The target is a tail assembly chaperone from Alphaproteobacteria, and the sequence used here may be a single domain of it.

Target sequence: MSDLDAFVPPREVVTIGDREIAVEPIRVRQLPAFGRAVAPIIEAINSGQDAAAVALRMSEHVIDLVIAATDVERGFLEDRHPDDLVRLLSVVLRVNSDFFAQRLAPAVAEAMRTVAEVTAGQGSSPTSSGTGTASTKSSA

Starting binder, a 63-residue minibinder: NSFRNMTQKEKLILQYKIIKVIQVLEEIKEAPESDKEKREELEKKLEELMKELKEFMEKFENN

This is the structural model for those sequences.
């Protein structure tokens, strides 16, 4: 069996209209546009709106989000039925929320720990006046 | 170390909190240095968001 099939990168493919759209976690280049679009959407979801309500009331934000996350053309998305936007929104949110939890948050936590160590003022303590006894017997 | 056992809703909350921090950092970078009141407001907002993010993430670090 192919070993390559056992290690598929985390992504999902969604069929919308006559296209198959691959949804992968965002890259750094996509962060500014992604963040601008996703924040109000998650805000609405956290306040109790479901994905269908978001897709209907915030369709411009959803379209911006999908473009930022997948590079699909705006015109294609504007021609879709609302249920297509709901599906795309759900997949984009899931793929990226998994990515943020599994990869980004641990990196942020490590960075915050490093900052805390610096602000605690605990530097390294090079107390060893180690005798570089140059007894480097480079031969034997 | 790990953020295992998060629900999808918790993952969305985490994503939101990180995004809000990133957005405030961008606003601080764009704020005019001469607008002292705006910069103070943004720095206070950043401090609050970082505290909330840290507290949220600590729920999942075990212990």

The site is helical and largely nonpolar. One stretch of the target, from Leu31 to Asn46, presents Phe34, Gly35 and Ile42. Another, from Leu93 to Met112, presents Phe100, Ala101 and Ala105. Polar target residues include Glu43, Ser97 and Asp98. The binder's first helix meets both stretches, while its second lies against target Ala109 and Met112. All structures and binding effects described here are predicted by computation; none is measured at the bench.

## Design 1: I13Q and Q15M

With I13Q and Q15M in the first helix, the binder is predicted to bind far more tightly than the starting design. Binder Ile13 only grazes target Asn46, whereas Gln13 hydrogen-bonds to it. At binder position 15, methionine gives up glutamine's contact with target Ile42 and its hydrogen bond to the Ser97 backbone. It stays against target Asn96, Ser97 and Phe100 and now reaches Phe34.

A flexible nonpolar chain plausibly suits these two aromatic rings better than an amide does, though the paired substitutions cannot be credited separately. Both carry forward as the baseline.

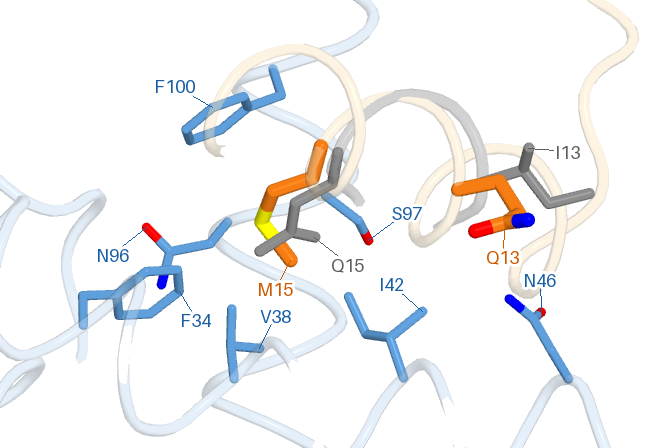
Q15M and I13Q near target Phe34, Asn46, Ser97 and Phe100, with old side chains in gray, new ones in orange and target residues in blue. Here and below, any dashes link polar atoms that lie close in one sampled model; the discussion ignores those that don't recur across predictions.

## Design 2: K11S and Y16K

Combining K11S with Y16K, both in the first helix, makes predicted affinity much lower. Binder Ser11 still meets target Ser97 but loses lysine's salt bridge with Asp98 and its contact with Ala101. Binder Lys16 replaces tyrosine's hydrogen bond to target Glu43 with a salt bridge, keeping Ile42 and losing Ala39. The new charge pair apparently fails to make up for the losses, and either substitution could be responsible. The baseline stands.

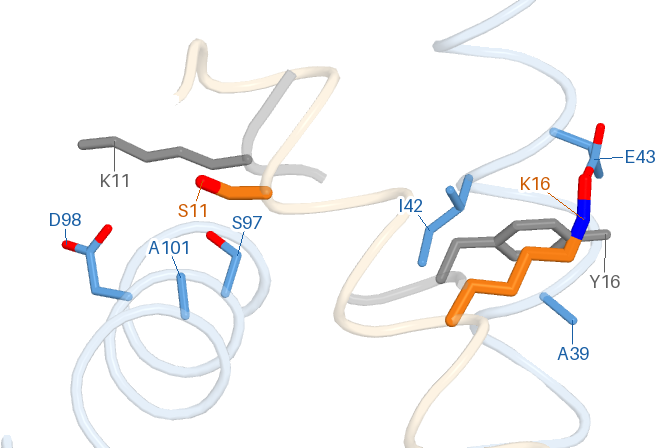
Y16K and K11S beside target Ala39, Ile42, Glu43, Ser97, Asp98 and Ala101.

## Design 3: Y16H and L53Y

The design carrying Y16H and L53Y is inferior by the score. Binder His16 keeps tyrosine's packing against target Ala39, Ile42 and Glu43, but not its hydrogen bond. In the second helix, Tyr53 trades leucine's contact with target Met112 for a hydrogen bond to the target Ala105 backbone. Binder Lys9 gains target Asn46, while binder Met57 loses target Ala109. Reduced nonpolar packing may contribute, but neither substitution is isolated, and neither is kept.

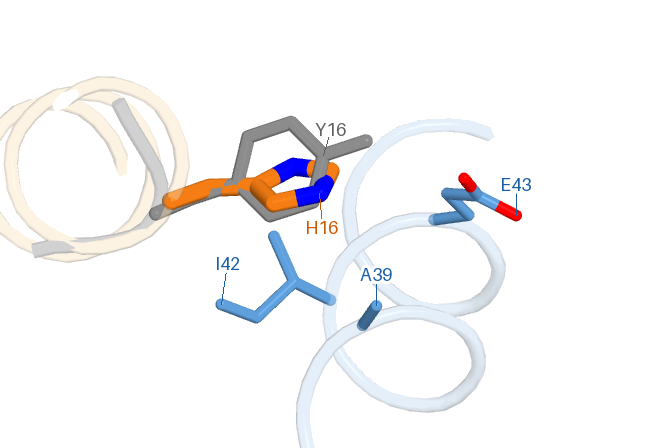
Y16H beside target Ala39, Ile42 and Glu43.

## Design 4: Q23Y

With Q23Y, the modelled interface deteriorates sharply. Binder Gln23, further along the first helix, only brushes target Gly35 and Arg36. The tyrosine design cannot be placed reliably, so its contacts are unknown. A large ring may be hard to fit this close to the target helix. The baseline keeps glutamine.

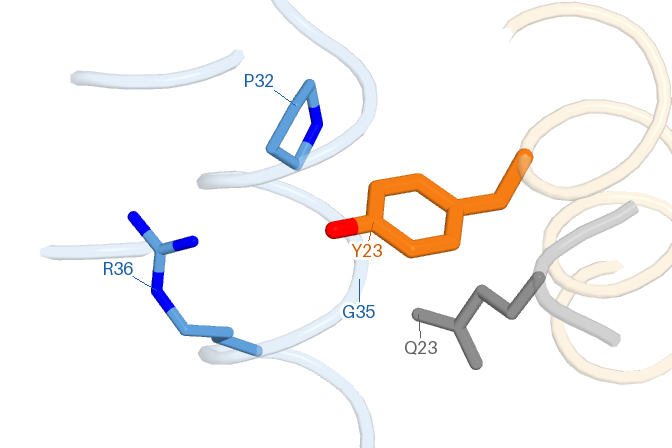
Q23Y with target Pro32, Gly35 and Arg36.

## Design 5: M50Y

The second-helix substitution M50Y gives a binder predicted to bind more weakly. Binder Met50 rests against target Met112; tyrosine also reaches Val108 and Ala109, but the binder shifts. Binder Gln8 gains target Leu93, and binder Leu12 and Tyr16 gain target Val38. Meanwhile, binder Phe3 leaves target Ala105 and Pro106, and binder Lys11 loses its salt bridge to target Asp98. The local gain seems to cost more elsewhere, and Met50 stays.

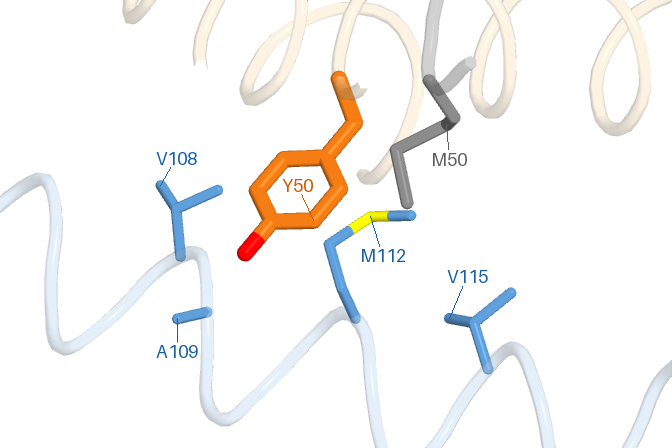
M50Y near target Val108, Ala109, Met112 and Val115.

## Design 6: Q13I and K54R

Together, Q13I and K54R leave predicted affinity about the same. Restoring binder Ile13 removes the hydrogen bond to target Asn46, while Arg54 in the second helix lies against target Met112 as lysine does. This suggests that Met15 supplies most of the gain in design 1, although arginine could be masking a loss at position 13. The baseline retains Gln13 and Lys54.

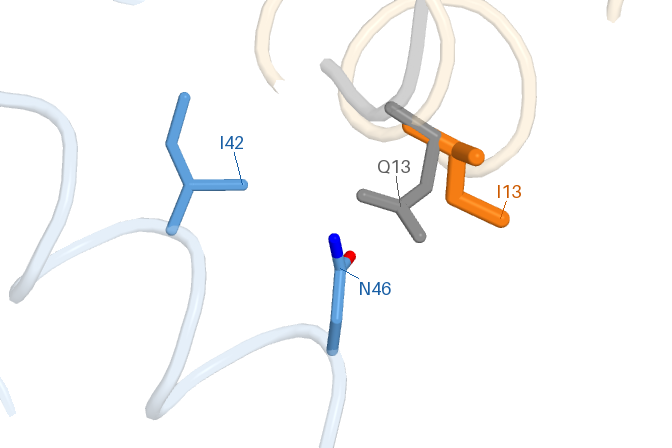
Q13I beside target Ile42 and Asn46.

## Design 7: I19Y

I19Y is far inferior by the score. In the baseline, binder Ile19 sits in the middle of the first helix's binding face, against target Phe34, Gly35 and Phe100. No dependable arrangement emerges for the tyrosine design. The space probably suits a compact hydrocarbon better than a long ring with a polar tip, and Ile19 remains.

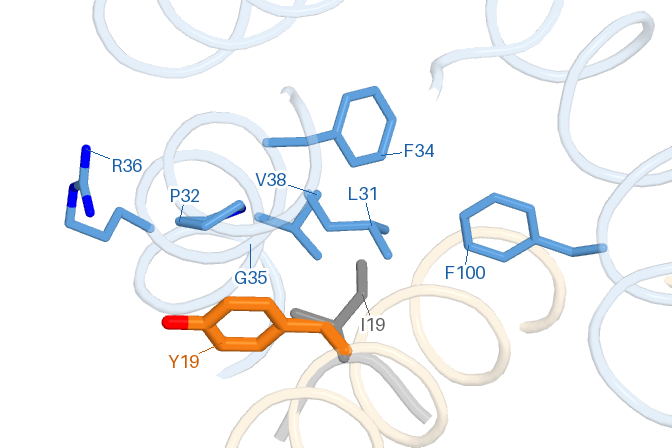
I19Y among target Leu31, Phe34, Gly35, Val38 and Phe100.

## Design 8: Q23L

With Q23L, the modelled interface improves. Where binder Gln23 only skims target Gly35 and Arg36, leucine settles onto Gly35. Binder Lys11 also gains packing against target Asp98, and binder Ile19 against target Val38. Glycine has no side chain and leaves a shallow patch on the target helix, which a medium-sized nonpolar residue plausibly covers well. Leu23 joins Gln13 and Met15 in the baseline.

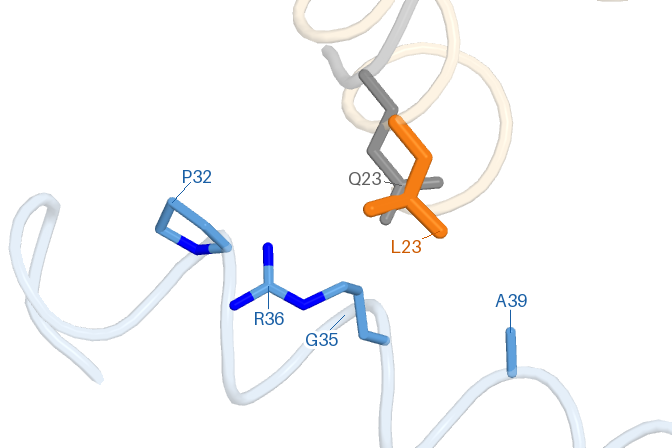
Q23L near target Pro32, Gly35, Arg36 and Ala39.

## Design 9: L53D

L53D makes predicted affinity much lower than that of the new baseline. Binder Leu53 lies against target Met112, and the aspartate design has no trustworthy placement from which to read contacts. A short, charged side chain is likely a poor partner for methionine and may also unsettle the binder's second helix. Leucine is retained.

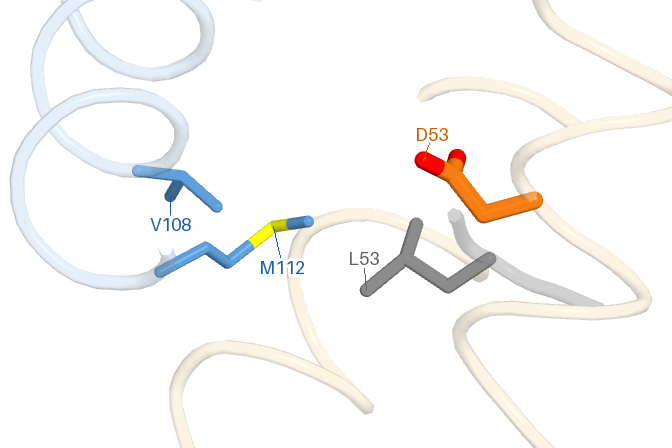
L53D with target Val108 and Met112.

## Design 10: R4A and L14A

The binder with R4A and L14A is predicted to bind more weakly. Binder position 4, in a loop, has no lasting target contact as either residue. In the first helix, Leu14 covers target Ala101 and Ala105, and alanine reaches neither. Binder Phe3 also loses target Ala105, although binder Met6 gains target Ala101 and binder Glu61 forms a salt bridge with target Arg113. Lost leucine packing is the likelier cause, but R4A cannot be excluded. Both are set aside.

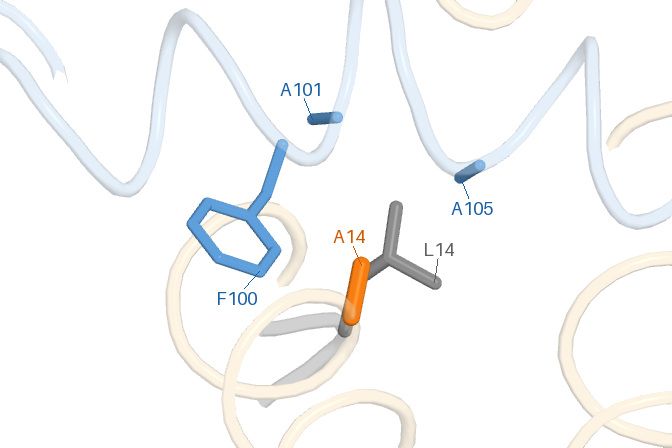
L14A beside target Phe100, Ala101 and Ala105.

## Design 11: Y16G

Y16G is roughly level with the baseline by the score. Binder Tyr16 covers target Ala39, Ile42 and Glu43 and hydrogen-bonds to Glu43, whereas glycine hardly reaches Ile42. Binder Met15 gains target Ile42, and binder Leu23 gains target Arg36. Binder Lys11 and Leu12 lose packing against target Asp98 and Ile42, respectively, and Gln13 loses its bond to target Asn46.

The contacts do not readily explain why so much loss is tolerated, but the ring appears dispensable. The baseline keeps Tyr16.

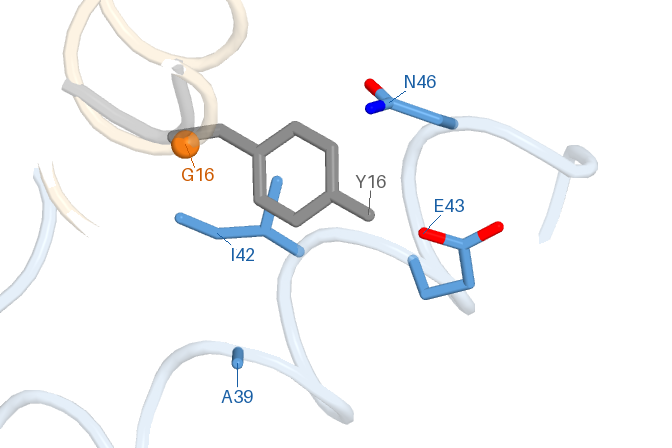
Y16G near target Ala39, Ile42, Glu43 and Asn46.

## Design 12: L14W

With L14W, predicted affinity is far lower. Binder Leu14 meets target Ala101 and Ala105; tryptophan instead meets Ser97, Phe100 and Ala101, and the binder moves. Binder Lys9 picks up target Ile45 and Asn46, and binder Leu12 gains target Val38. However, binder Phe3 loses target Ala105, and binder Lys11 loses packing against target Ser97 and Asp98. The bulky ring seems to fit only by displacing the helix, so Leu14 stays.

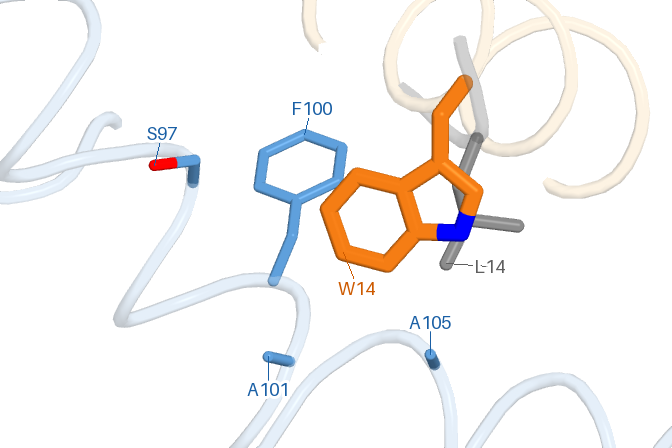
L14W beside target Ser97, Phe100, Ala101 and Ala105.

## Design 13: M50F

After M50F, the binder is predicted to bind about as tightly as before. Binder Phe50 rests on target Met112 as methionine does, while binder Ile18 loses target Ala105. A ring is therefore tolerated here, which suggests that tyrosine's hydroxyl contributes to the setback in design 5. Met50 remains in the baseline.

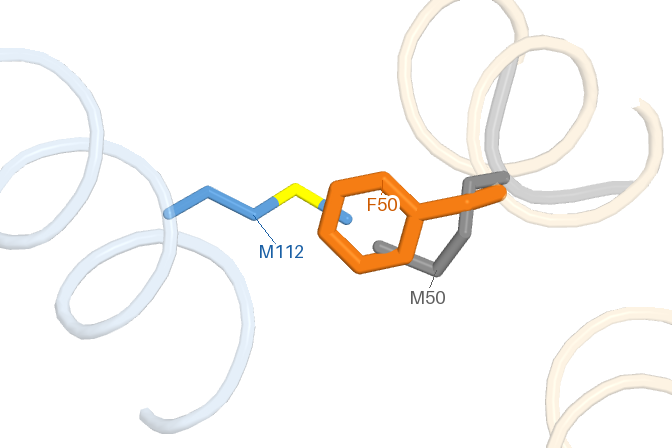
M50F beside target Met112.

## Design 14: Y16V

Y16V is inferior by the score. Binder Val16 keeps tyrosine's contacts with target Ala39 and Ile42 but loses Glu43. Binder Leu12 gains target Ser97, while Lys11 loses packing against target Asp98 and Gln13 loses its bond to target Asn46. Glycine shares these losses without a penalty, so they are not a sufficient explanation. Valine's branching near the backbone may sit awkwardly here. It is not kept.

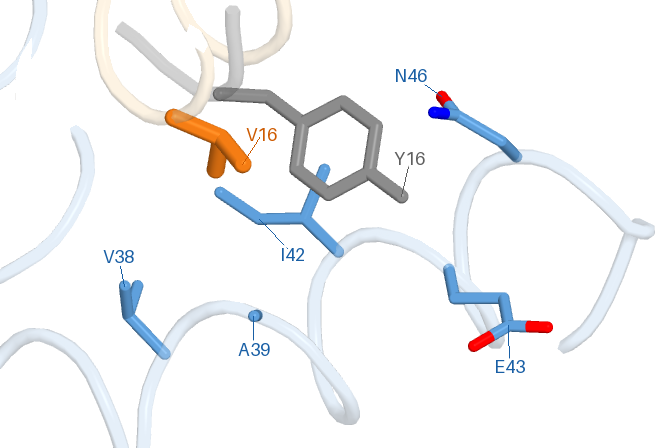
Y16V near target Val38, Ala39, Ile42, Glu43 and Asn46.

## Design 15: L12A and L23V

When L12A accompanies L23V, the modelled interface deteriorates greatly. Binder Leu12, in the first helix, spans target Ile42, Ile45 and Leu93, whereas alanine makes only glancing contact with Ile42 and Ser97. Binder Val23 still covers target Gly35, and binder Glu61 gains a salt bridge to target Arg113. Emptying the hydrophobic patch around position 12 is the more evident cost, though valine may contribute. Both leucines stay.

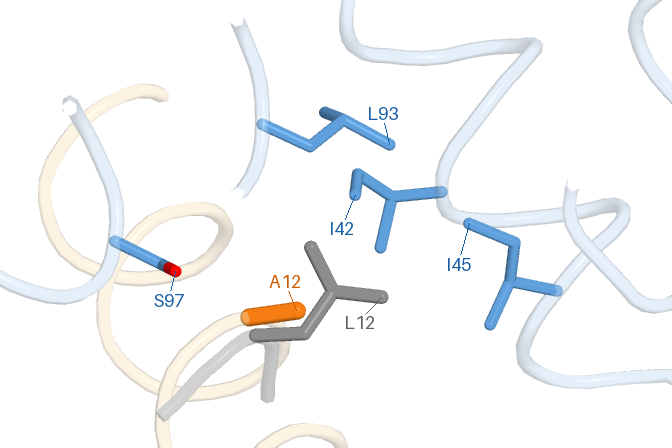
L12A among target Ile42, Ile45, Leu93 and Ser97.

## Design 16: Q8N

The Q8N design is predicted to bind much more weakly. Binder Gln8, early in the first helix, lightly touches target Arg94, Ser97 and Asp98. Asparagine carries the same amide on a chain one carbon shorter and only grazes target Leu93. These faint contacts do not explain so large an effect. Gln8 is retained.

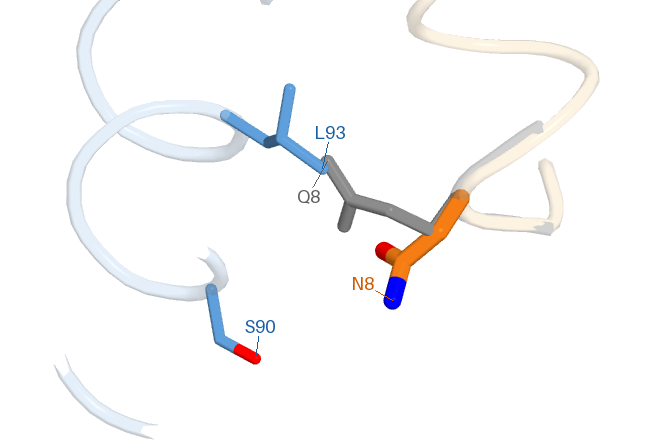
Q8N near target Ser90 and Leu93, with the old binder superimposed on the new pose.

## Design 17: L23E

L23E leaves predicted affinity far lower. Binder Leu23 covers target Gly35, but glutamate holds no consistent target contact and forms no salt bridge with nearby target Arg36. A carboxylate probably favors water over this shallow patch, consistent with leucine's advantage over glutamine. The baseline is unchanged.

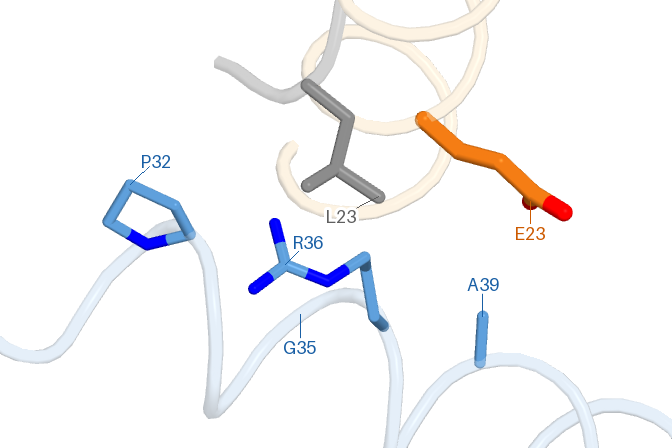
L23E near target Pro32, Gly35, Arg36 and Ala39.

## The final design

Design 8 is the best overall. It carries I13Q, Q15M and Q23L, has a confidently modelled interface, and is predicted to bind far more tightly than the starting binder.

Final sequence: NSFRNMTQKEKLQLMYKIIKVILVLEEIKEAPESDKEKREELEKKLEELMKELKEFMEKFENN

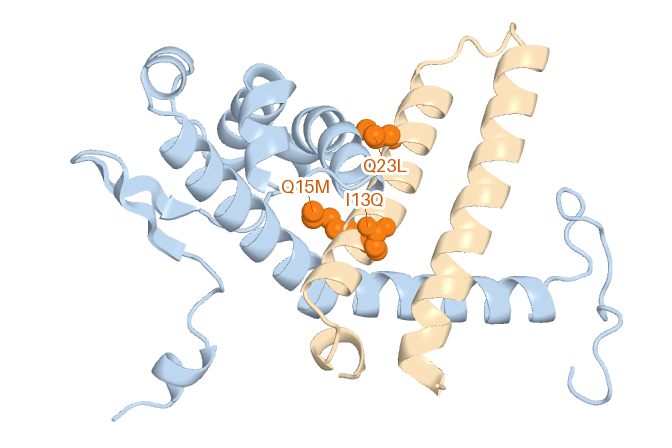
The whole final complex, with the target in pale blue, the binder in pale orange and the side chains changed by I13Q, Q15M and Q23L as orange spheres.

## What this target wants

The predictions favor a first helix lined with medium-sized nonpolar side chains. Binder Leu12 meets target Ile42, Ile45 and Leu93; binder Leu14 and Ile18 cover the area around target Ala105; and binder Met15 and Ile19 meet target Phe34 and Phe100. Over target Gly35, binder position 23 favors leucine above glutamine, and far above tyrosine or glutamate. On the second helix, nonpolar residues at positions 50 and 53 suit target Met112, with methionine and phenylalanine about equal at 50.

Around this core, the predictions favor keeping binder Gln8, for unclear reasons, and probably Lys11, which pairs with target Asp98. The hydrogen bonds from binder Gln13 and Tyr16 appear optional, although position 16 is selective, tolerating glycine but faring worse with valine.

The changes to avoid in the binder are tryptophan at 14, tyrosine at 19, 23 or 50, and acidic residues at 23 or 53. Trimming Leu12 or Leu14 to alanine also looks unfavorable, though that evidence comes from paired substitutions. Overall, the predictions favor side chains that fill the nonpolar surface while leaving the binder's position undisturbed.